Designing an antibody Fv against a VapC45 PIN-like domain

The starting design was an antibody Fv, modelled against helices and neighbouring loops of a VapC45 PIN-like domain-containing protein from Pseudomonadota.

Starting design: VH: QVQLQQWGAGLLKPSETLSLTCAVYGGFGKLYSYSWIRQPPGKGLEWIGEISPDGSTNYNPSLKSRVTMSVDTSKNQFSLKVSSVTAADTAVYFCARSSAGFKPLDVWGKGTTVTVSS VL: QSVLTQPPSASGTPGQRVSISCSGSSSNIGSSDVWWYQQLPGTAPKLLIFNDEFRPSGVPDRFSGSKSGTSASLAISGLRSEDEADYYCAAYDKSLKAVVFGTGTKVTVL

Target: MKAQIDENLPPALARAIDAIAGTDEHEVFHVREFVMPGTTDLELFDAATQRGIRVHVTQDHHHRKPAEREAIARLGLTVFVLAKGWSTFNHYERAARLLEWWPKMMQQAELVQPGAMFRVPHARASGGRLTQIKVSR

Here is the predicted structure of the unmutated complex.
Amino acid sequence: MKAQIDENLPPALARAIDAIAGTDEHEVFHVREFVMPGTTDLELFDAATQRGIRVHVTQDHHHRKPAEREAIARLGLTVFVLAKGWSTFNHYERAARLLEWWPKMMQQAELVQPGAMFRVPHARASGGRLTQIKVSR
Amino acid sequence: QVQLQQWGAGLLKPSETLSLTCAVYGGFGKLYSYSWIRQPPGKGLEWIGEISPDGSTNYNPSLKSRVTMSVDTSKNQFSLKVSSVTAADTAVYFCARSSAGFKPLDVWGKGTTVTVSS
Amino acid sequence: QSVLTQPPSASGTPGQRVSISCSGSSSNIGSSDVWWYQQLPGTAPKLLIFNDEFRPSGVPDRFSGSKSGTSASLAISGLRSEDEADYYCAAYDKSLKAVVFGTGTKVTVL
Repeated sequence: MKAQIDENLPPALARAIDAIAGTDEHEVFHVREFVMPGTTDLELFDAATQRGIRVHVTQDHHHRKPAEREAIARLGLTVFVLAKGWSTFNHYERAARLLEWWPKMMQQAELVQPGAMFRVPHARASGGRLTQIKVSR
Repeated sequence: QVQLQQWGAGLLKPSETLSLTCAVYGGFGKLYSYSWIRQPPGKGLEWIGEISPDGSTNYNPSLKSRVTMSVDTSKNQFSLKVSSVTAADTAVYFCARSSAGFKPLDVWGKGTTVTVSS
Repeated sequence: QSVLTQPPSASGTPGQRVSISCSGSSSNIGSSDVWWYQQLPGTAPKLLIFNDEFRPSGVPDRFSGSKSGTSASLAISGLRSEDEADYYCAAYDKSLKAVVFGTGTKVTVL
């Protein structure tokens, strides 16, 4: 499974996850490996699918524009949105918690129909649940 | 994508050892675990246990004393042995794959009927 | 007694909604994800719902799962004749250190 970490999360986070996930033949990139700062989300998603990326991980965004949601669905991306409470973690805590969630996130993306969006709660993976973000208005 | 094919002896006498093998087409996933489940005629499902590709096992406590599982990573196969069988061990036996951790069984074999005669 | 209890049967006419309960405890449903399996007659079980509420690709959206406390529920809306099968819930039990299956529910389409 190829995944990318969005610009609003640090490149070091992607390298940390990639080092561990590589033992399961998962690859984890940071979006700055492919695109310049200031690239629109539409351009970013298009570039991701050209590289075979199926998963996009981002920090809690305010809104997704309808065109961006349509692009996620059309391109078959599975998007994970780290809930607002993740901003209270230091960089060690955030990396540890994302590693804890990573197997469940990859399982989700493998099993569900592509094009869905899920929220990753501020909780331990053993006690927490992914929630689907509805696309209806 | 991943397919499970299973085989083994289907007719046993009491006190014999049940031996079943499951091949994983598409290869072992390093973090996947591989399970055996049985279903007596007309009854529900009973989880027997699981084995990881590194050989680590977890057995149902009710069966643990009679159950042994093994892997052959060079052949992408895992096996079940149940010793000292009785008529109570008559069932359809399934192999299955699960994601690492406390995970669903997302791929199942077709089942092997095992009958223990009187 | 079984660790996860389901009603032995449920029935409906085509187009109706059928719900199947699964009652467990804090050591299983209360602390672990719930899975649901559909078993058509003479076949192996198939994963229908995973992690309480999610459908694998290819499972119709008329199947839905939910969990509250130590109980889980599977709902089948728009019931069809092909839904006639046995349905099992499952979860890991932390006290037993084992996967436990529900007692099973036979769904009949009238």

Numbering ran sequentially along each chain, with no antibody scheme. VH Lys30 and Leu31 met target Thr23 and Asp24, while VH Tyr32 hydrogen-bonded to target Glu110. CDR-H3 and VL Phe50, Asn51 and Phe54 gathered around the target helix bearing Gln107, Gln108 and Leu111. VL Asp33 and Asp52 formed salt bridges with target Arg129. All structures and binding outcomes here were computed, not measured.

1. The first variant changed VL asparagine 51 to glutamate, and its predicted affinity came out behind that of the starting design. Asn51, in CDR-L2, had hydrogen-bonded to target Gln107. The variant could not be placed reliably, so a preference for the neutral amide over an acid remained an inference.

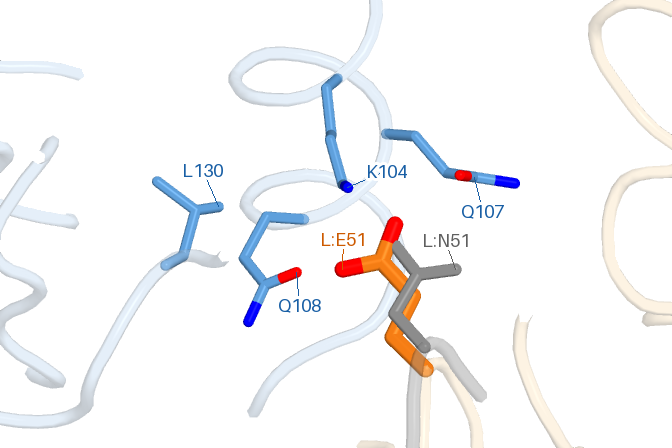
VL asparagine 51 (gray) to glutamate (orange) is shown with target Lys104, Gln107, Gln108 and Leu130 (blue). Here and below, any dashes link polar atoms that lie close in one sampled model; a bond that most other predictions lack is treated as absent in the text.

2. Once VL glutamate 53 was changed to aspartate, the modelled interaction was undermined. This CDR-L2 residue had only grazed target Leu130. Aspartate kept the charge on a shorter side chain, yet the binding geometry became uncertain, which so slight a contact did not explain.

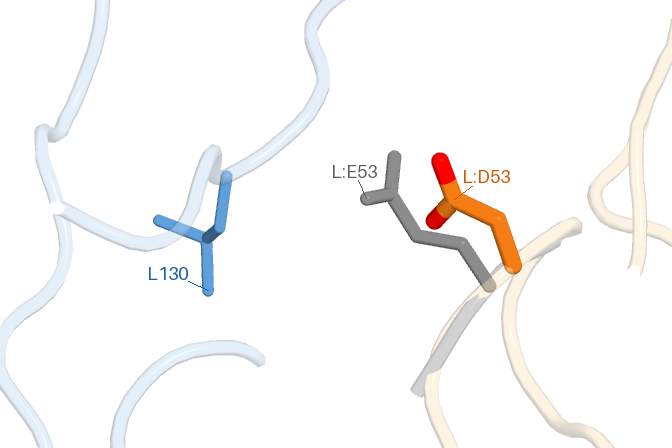
VL glutamate 53 to aspartate is shown with target Leu130.

3. For VL phenylalanine 50 to serine, the computed verdict was impaired binding. This framework ring had rested against target Gln108, Leu111 and Val112. No dependable pose emerged, but a small polar serine was probably unable to cover that largely hydrophobic patch.

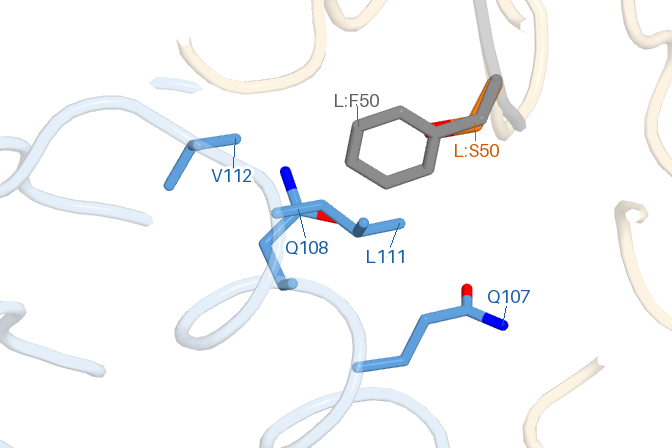
VL phenylalanine 50 to serine is laid onto the earlier design's pose, beside target Gln107, Gln108, Leu111 and Val112.

4. With VH leucine 31 changed to proline, predicted affinity came out far ahead of the starting design. Both residues packed against target Asp24, but neighbouring VH Tyr32 gained packing against target Glu110. Proline restricts the backbone and may have settled CDR-H1 into a useful shape in this setting. This became the best design so far.

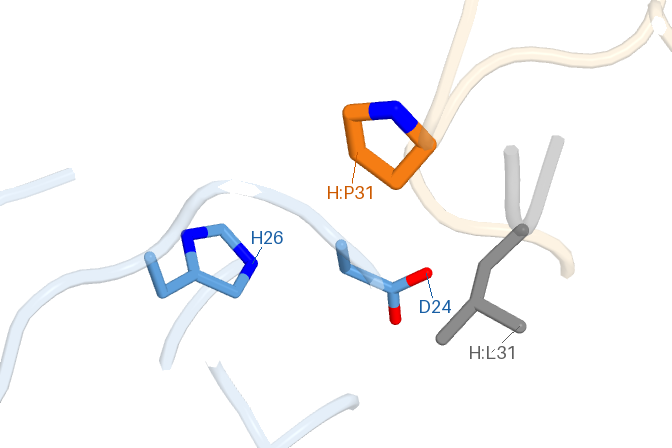
VH leucine 31 to proline appears beside target Asp24 and His26.

5. Changing VL aspartate 52 to arginine weakened the modelled interaction relative to that new design. The CDR-L2 aspartate had formed a salt bridge with target Arg129. Arginine still packed there but brought two positive charges together, the likely cost.

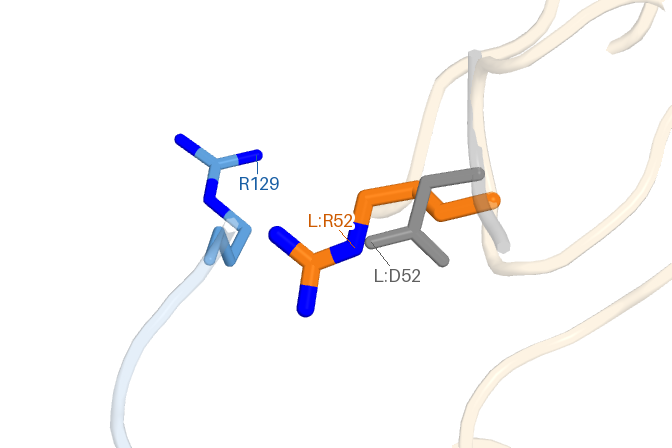
VL aspartate 52 to arginine appears beside target Arg129.

6. When VH phenylalanine 102 was changed to leucine, the verdict for predicted binding was improvement. The CDR-H3 ring had hardly reached target Gln107, whereas leucine lay against both target Pro103 and Gln107. The smaller, more flexible side chain apparently fitted the helix better, and it was carried forward with VH Pro31.

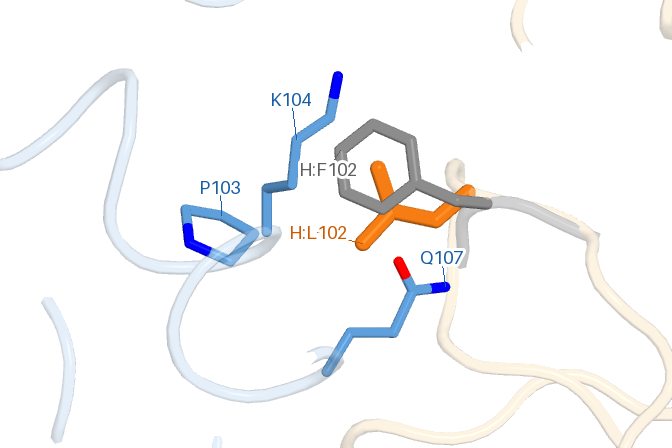
VH phenylalanine 102 to leucine is drawn with target Pro103, Lys104 and Gln107.

7. This variant combined VH lysine 30 to leucine, VH proline 104 to isoleucine, VL asparagine 51 to leucine and VL phenylalanine 54 to tyrosine. Its predicted affinity fell far behind the best design so far. Leucine could not supply the hydrogen bond from VL Asn51 to target Gln107, and tyrosine added a hydroxyl to a ring that had met target Gln108, Phe118 and Leu130. With four substitutions and no trustworthy pose, none could be singled out.

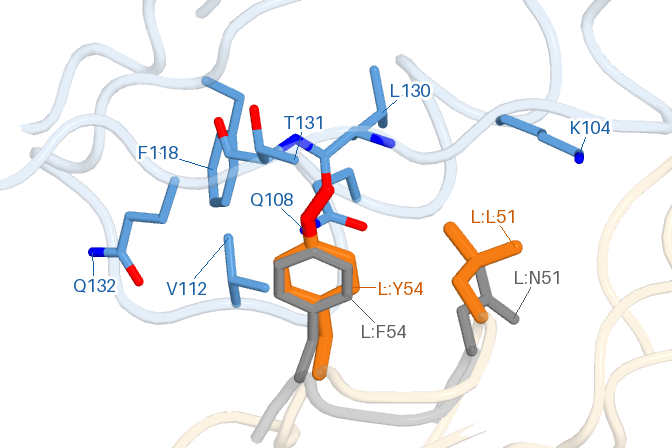
VL phenylalanine 54 to tyrosine and asparagine 51 to leucine appear with target residues including Gln108, Phe118 and Leu130.

8. Once VL aspartate 52 was changed to serine, the modelled interaction was severely undermined. Both the salt bridge and the packing with target Arg129 disappeared. Serine, short and uncharged, found no lasting contact to replace them, which probably accounted for the loss.

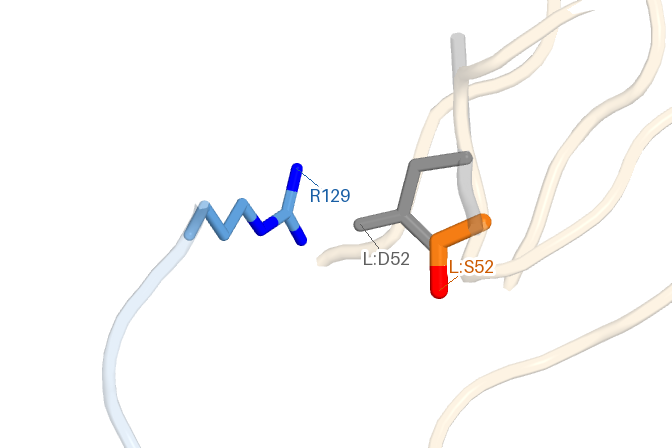
VL aspartate 52 to serine is drawn with target Arg129.

9. For VH lysine 30 to arginine, tyrosine 34 to tryptophan and proline 104 to asparagine, together with VL glutamate 53 to aspartate, the computed verdict was impairment. VH Arg30 hydrogen-bonded to the target Thr23 backbone, and VH Asn104 to target Gln107, while VH position 34 still lacked a steady partner. VL Asp53 kept the salt bridge that Glu53 had by then formed with target Arg129, but VL Asp52 lost its packing there. New hydrogen bonds thus did not guarantee a gain, and the cause stayed unresolved.

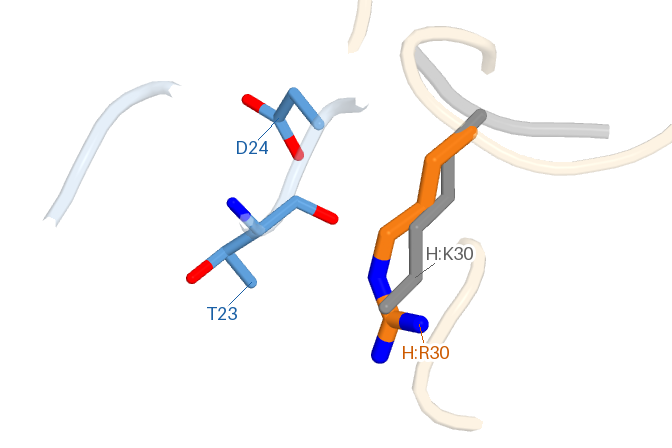
VH lysine 30 to arginine is shown with target Thr23 and Asp24.

10. With VH leucine 102 changed to isoleucine, expected affinity trailed the best design so far. Leucine's packing against target Pro103 and Gln107 gave way to no stable contact. As with phenylalanine, hydrophobicity alone seemed insufficient, and branching nearer the backbone may have spoiled the fit.

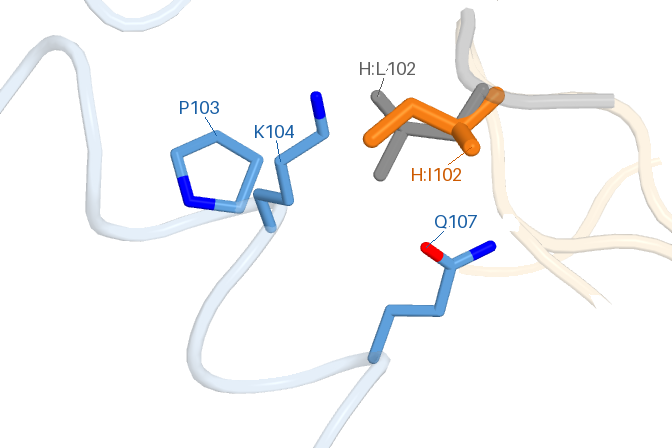
VH leucine 102 to isoleucine appears beside target Pro103, Lys104 and Gln107.

11. Four VL substitutions, phenylalanine 50 to tryptophan, asparagine 51 to tryptophan, glutamate 53 to aspartate and phenylalanine 54 to leucine, together greatly weakened the modelled interaction. The original residues had engaged the target's Gln107 helix, Phe118, Arg129 and Leu130. Two bulky tryptophans might have crowded the helix, but the pose was uncertain and no individual effect was isolated.

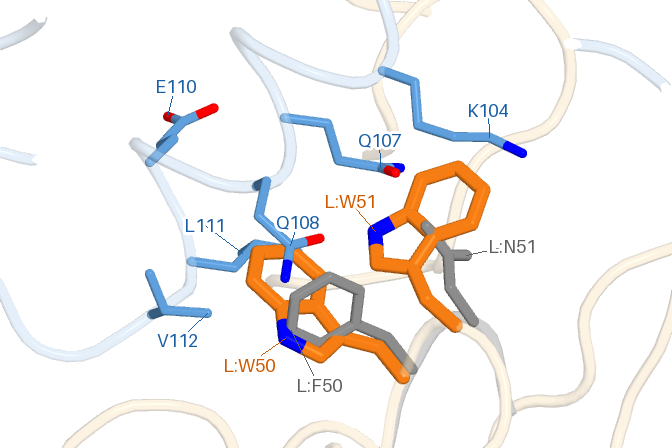
VL phenylalanine 50 to tryptophan and asparagine 51 to tryptophan are laid onto the earlier design's pose, near target Gln107, Gln108, Leu111 and Val112.

12. For VH lysine 30 to asparagine, the verdict was essentially no change in predicted binding. Asparagine kept the packing against target Asp24 and hydrogen-bonded to the target Thr23 backbone, while VL Asp52 lost its packing against target Arg129. The positive charge seemed dispensable, but the best design so far retained lysine.

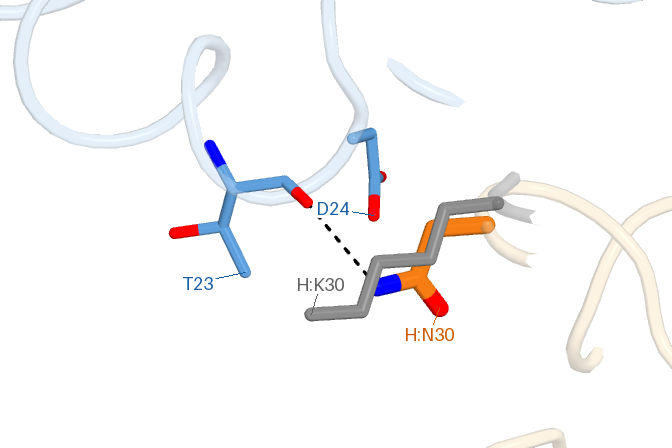
VH lysine 30 to asparagine is drawn with target Thr23 and Asp24.

13. The predicted affinity of the VL phenylalanine 54 to serine variant came out behind the best design so far. Packing against target Gln108, Phe118 and Leu130 was exchanged for a hydrogen bond to Gln108. That bond apparently could not repay the lost hydrophobic contact.

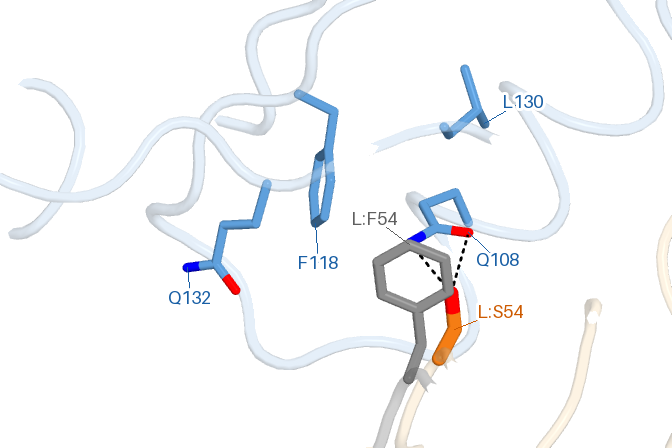
VL phenylalanine 54 to serine is shown with target Gln108, Phe118, Leu130 and Gln132.

14. Once VL aspartate 52 was changed to glycine, the modelled interaction was sharply undermined. Lacking a side chain, glycine merely brushed target Arg129. As with serine, the uncompensated loss of the salt bridge and packing was the likely reason.

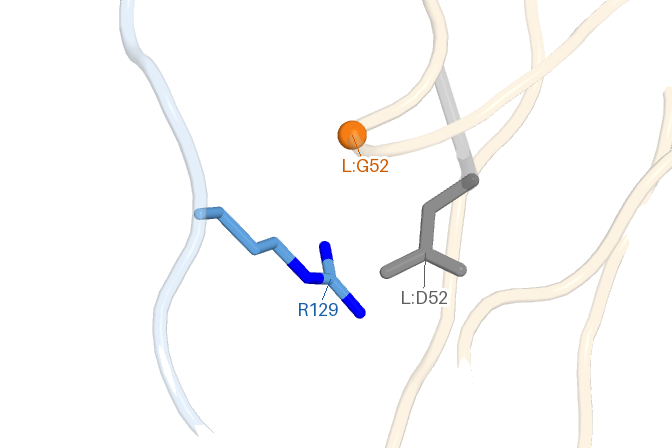
VL aspartate 52 to glycine appears beside target Arg129, with the old binder laid onto the new pose.

15. When VH proline 31 to leucine, serine 99 to methionine and proline 104 to asparagine were combined with VL aspartate 52 to glutamine, the computed verdict was improvement. In CDR-H3, Ser99 and Pro104 had scarcely touched the target. Now VH Met99 packed against target Pro103, Met106 and Gln107, and VH Asn104 hydrogen-bonded to Gln107. VH position 31 moved from target Asp24 to His26, and VH Lys30 left Asp24 to bond with the target backbone at Ile20 and Gly22. Meanwhile, VL position 52 lost its salt bridge, and VL Phe54 no longer packed against target Leu130. Fuller coverage of the helix plausibly outweighed those losses, although no substitution could be credited alone. All four were kept.

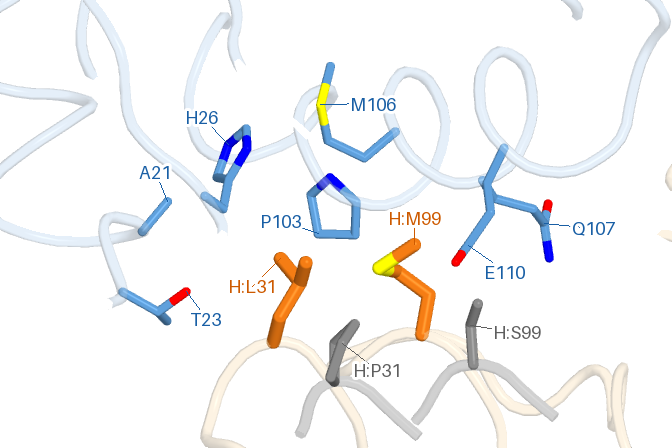
VH serine 99 to methionine and proline 31 to leucine appear with target residues including His26, Pro103, Met106 and Gln107.

That variant was the best overall and was predicted to bind far better than the start. It differed from the start by VH Met99, Leu102 and Asn104, and VL Gln52.

Final design: VH: QVQLQQWGAGLLKPSETLSLTCAVYGGFGKLYSYSWIRQPPGKGLEWIGEISPDGSTNYNPSLKSRVTMSVDTSKNQFSLKVSSVTAADTAVYFCARSMAGLKNLDVWGKGTTVTVSS VL: QSVLTQPPSASGTPGQRVSISCSGSSSNIGSSDVWWYQQLPGTAPKLLIFNQEFRPSGVPDRFSGSKSGTSASLAISGLRSEDEADYYCAAYDKSLKAVVFGTGTKVTVL

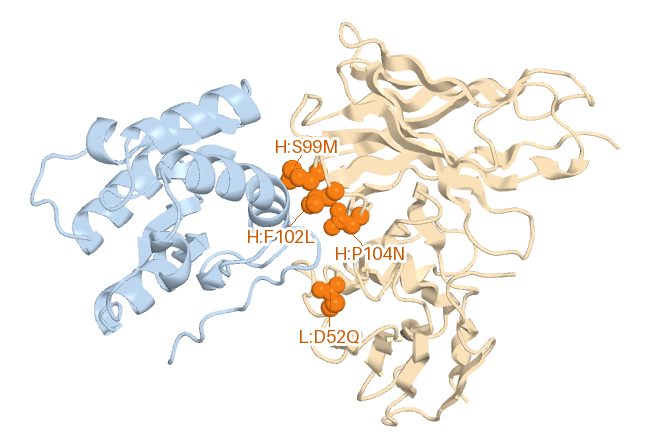
The final complex is shown with the target pale blue, the binder pale orange and side chains that differ from the start as orange spheres.

The predictions favored a binder that covered the target helix from Pro103 to Leu111 with well-fitted hydrophobic side chains: aromatic rings at VL 50 and 54, leucine at VH 102 and, tested only in combination, methionine at VH 99. Neutral amides partnered target Gln107, from VL 51 and, less certainly, VH 104. Near target Arg129, glutamate was preferred to aspartate at VL 53. VH 30 accepted lysine or asparagine, and proline at VH 31 helped greatly on its own without being essential.

The predictions argued against serine in place of either VL ring, glutamate at VL 51, and phenylalanine or isoleucine at VH 102. At VL 52 they favored aspartate over arginine, serine or glycine, and giving up that acid succeeded only with glutamine, alongside new contacts elsewhere.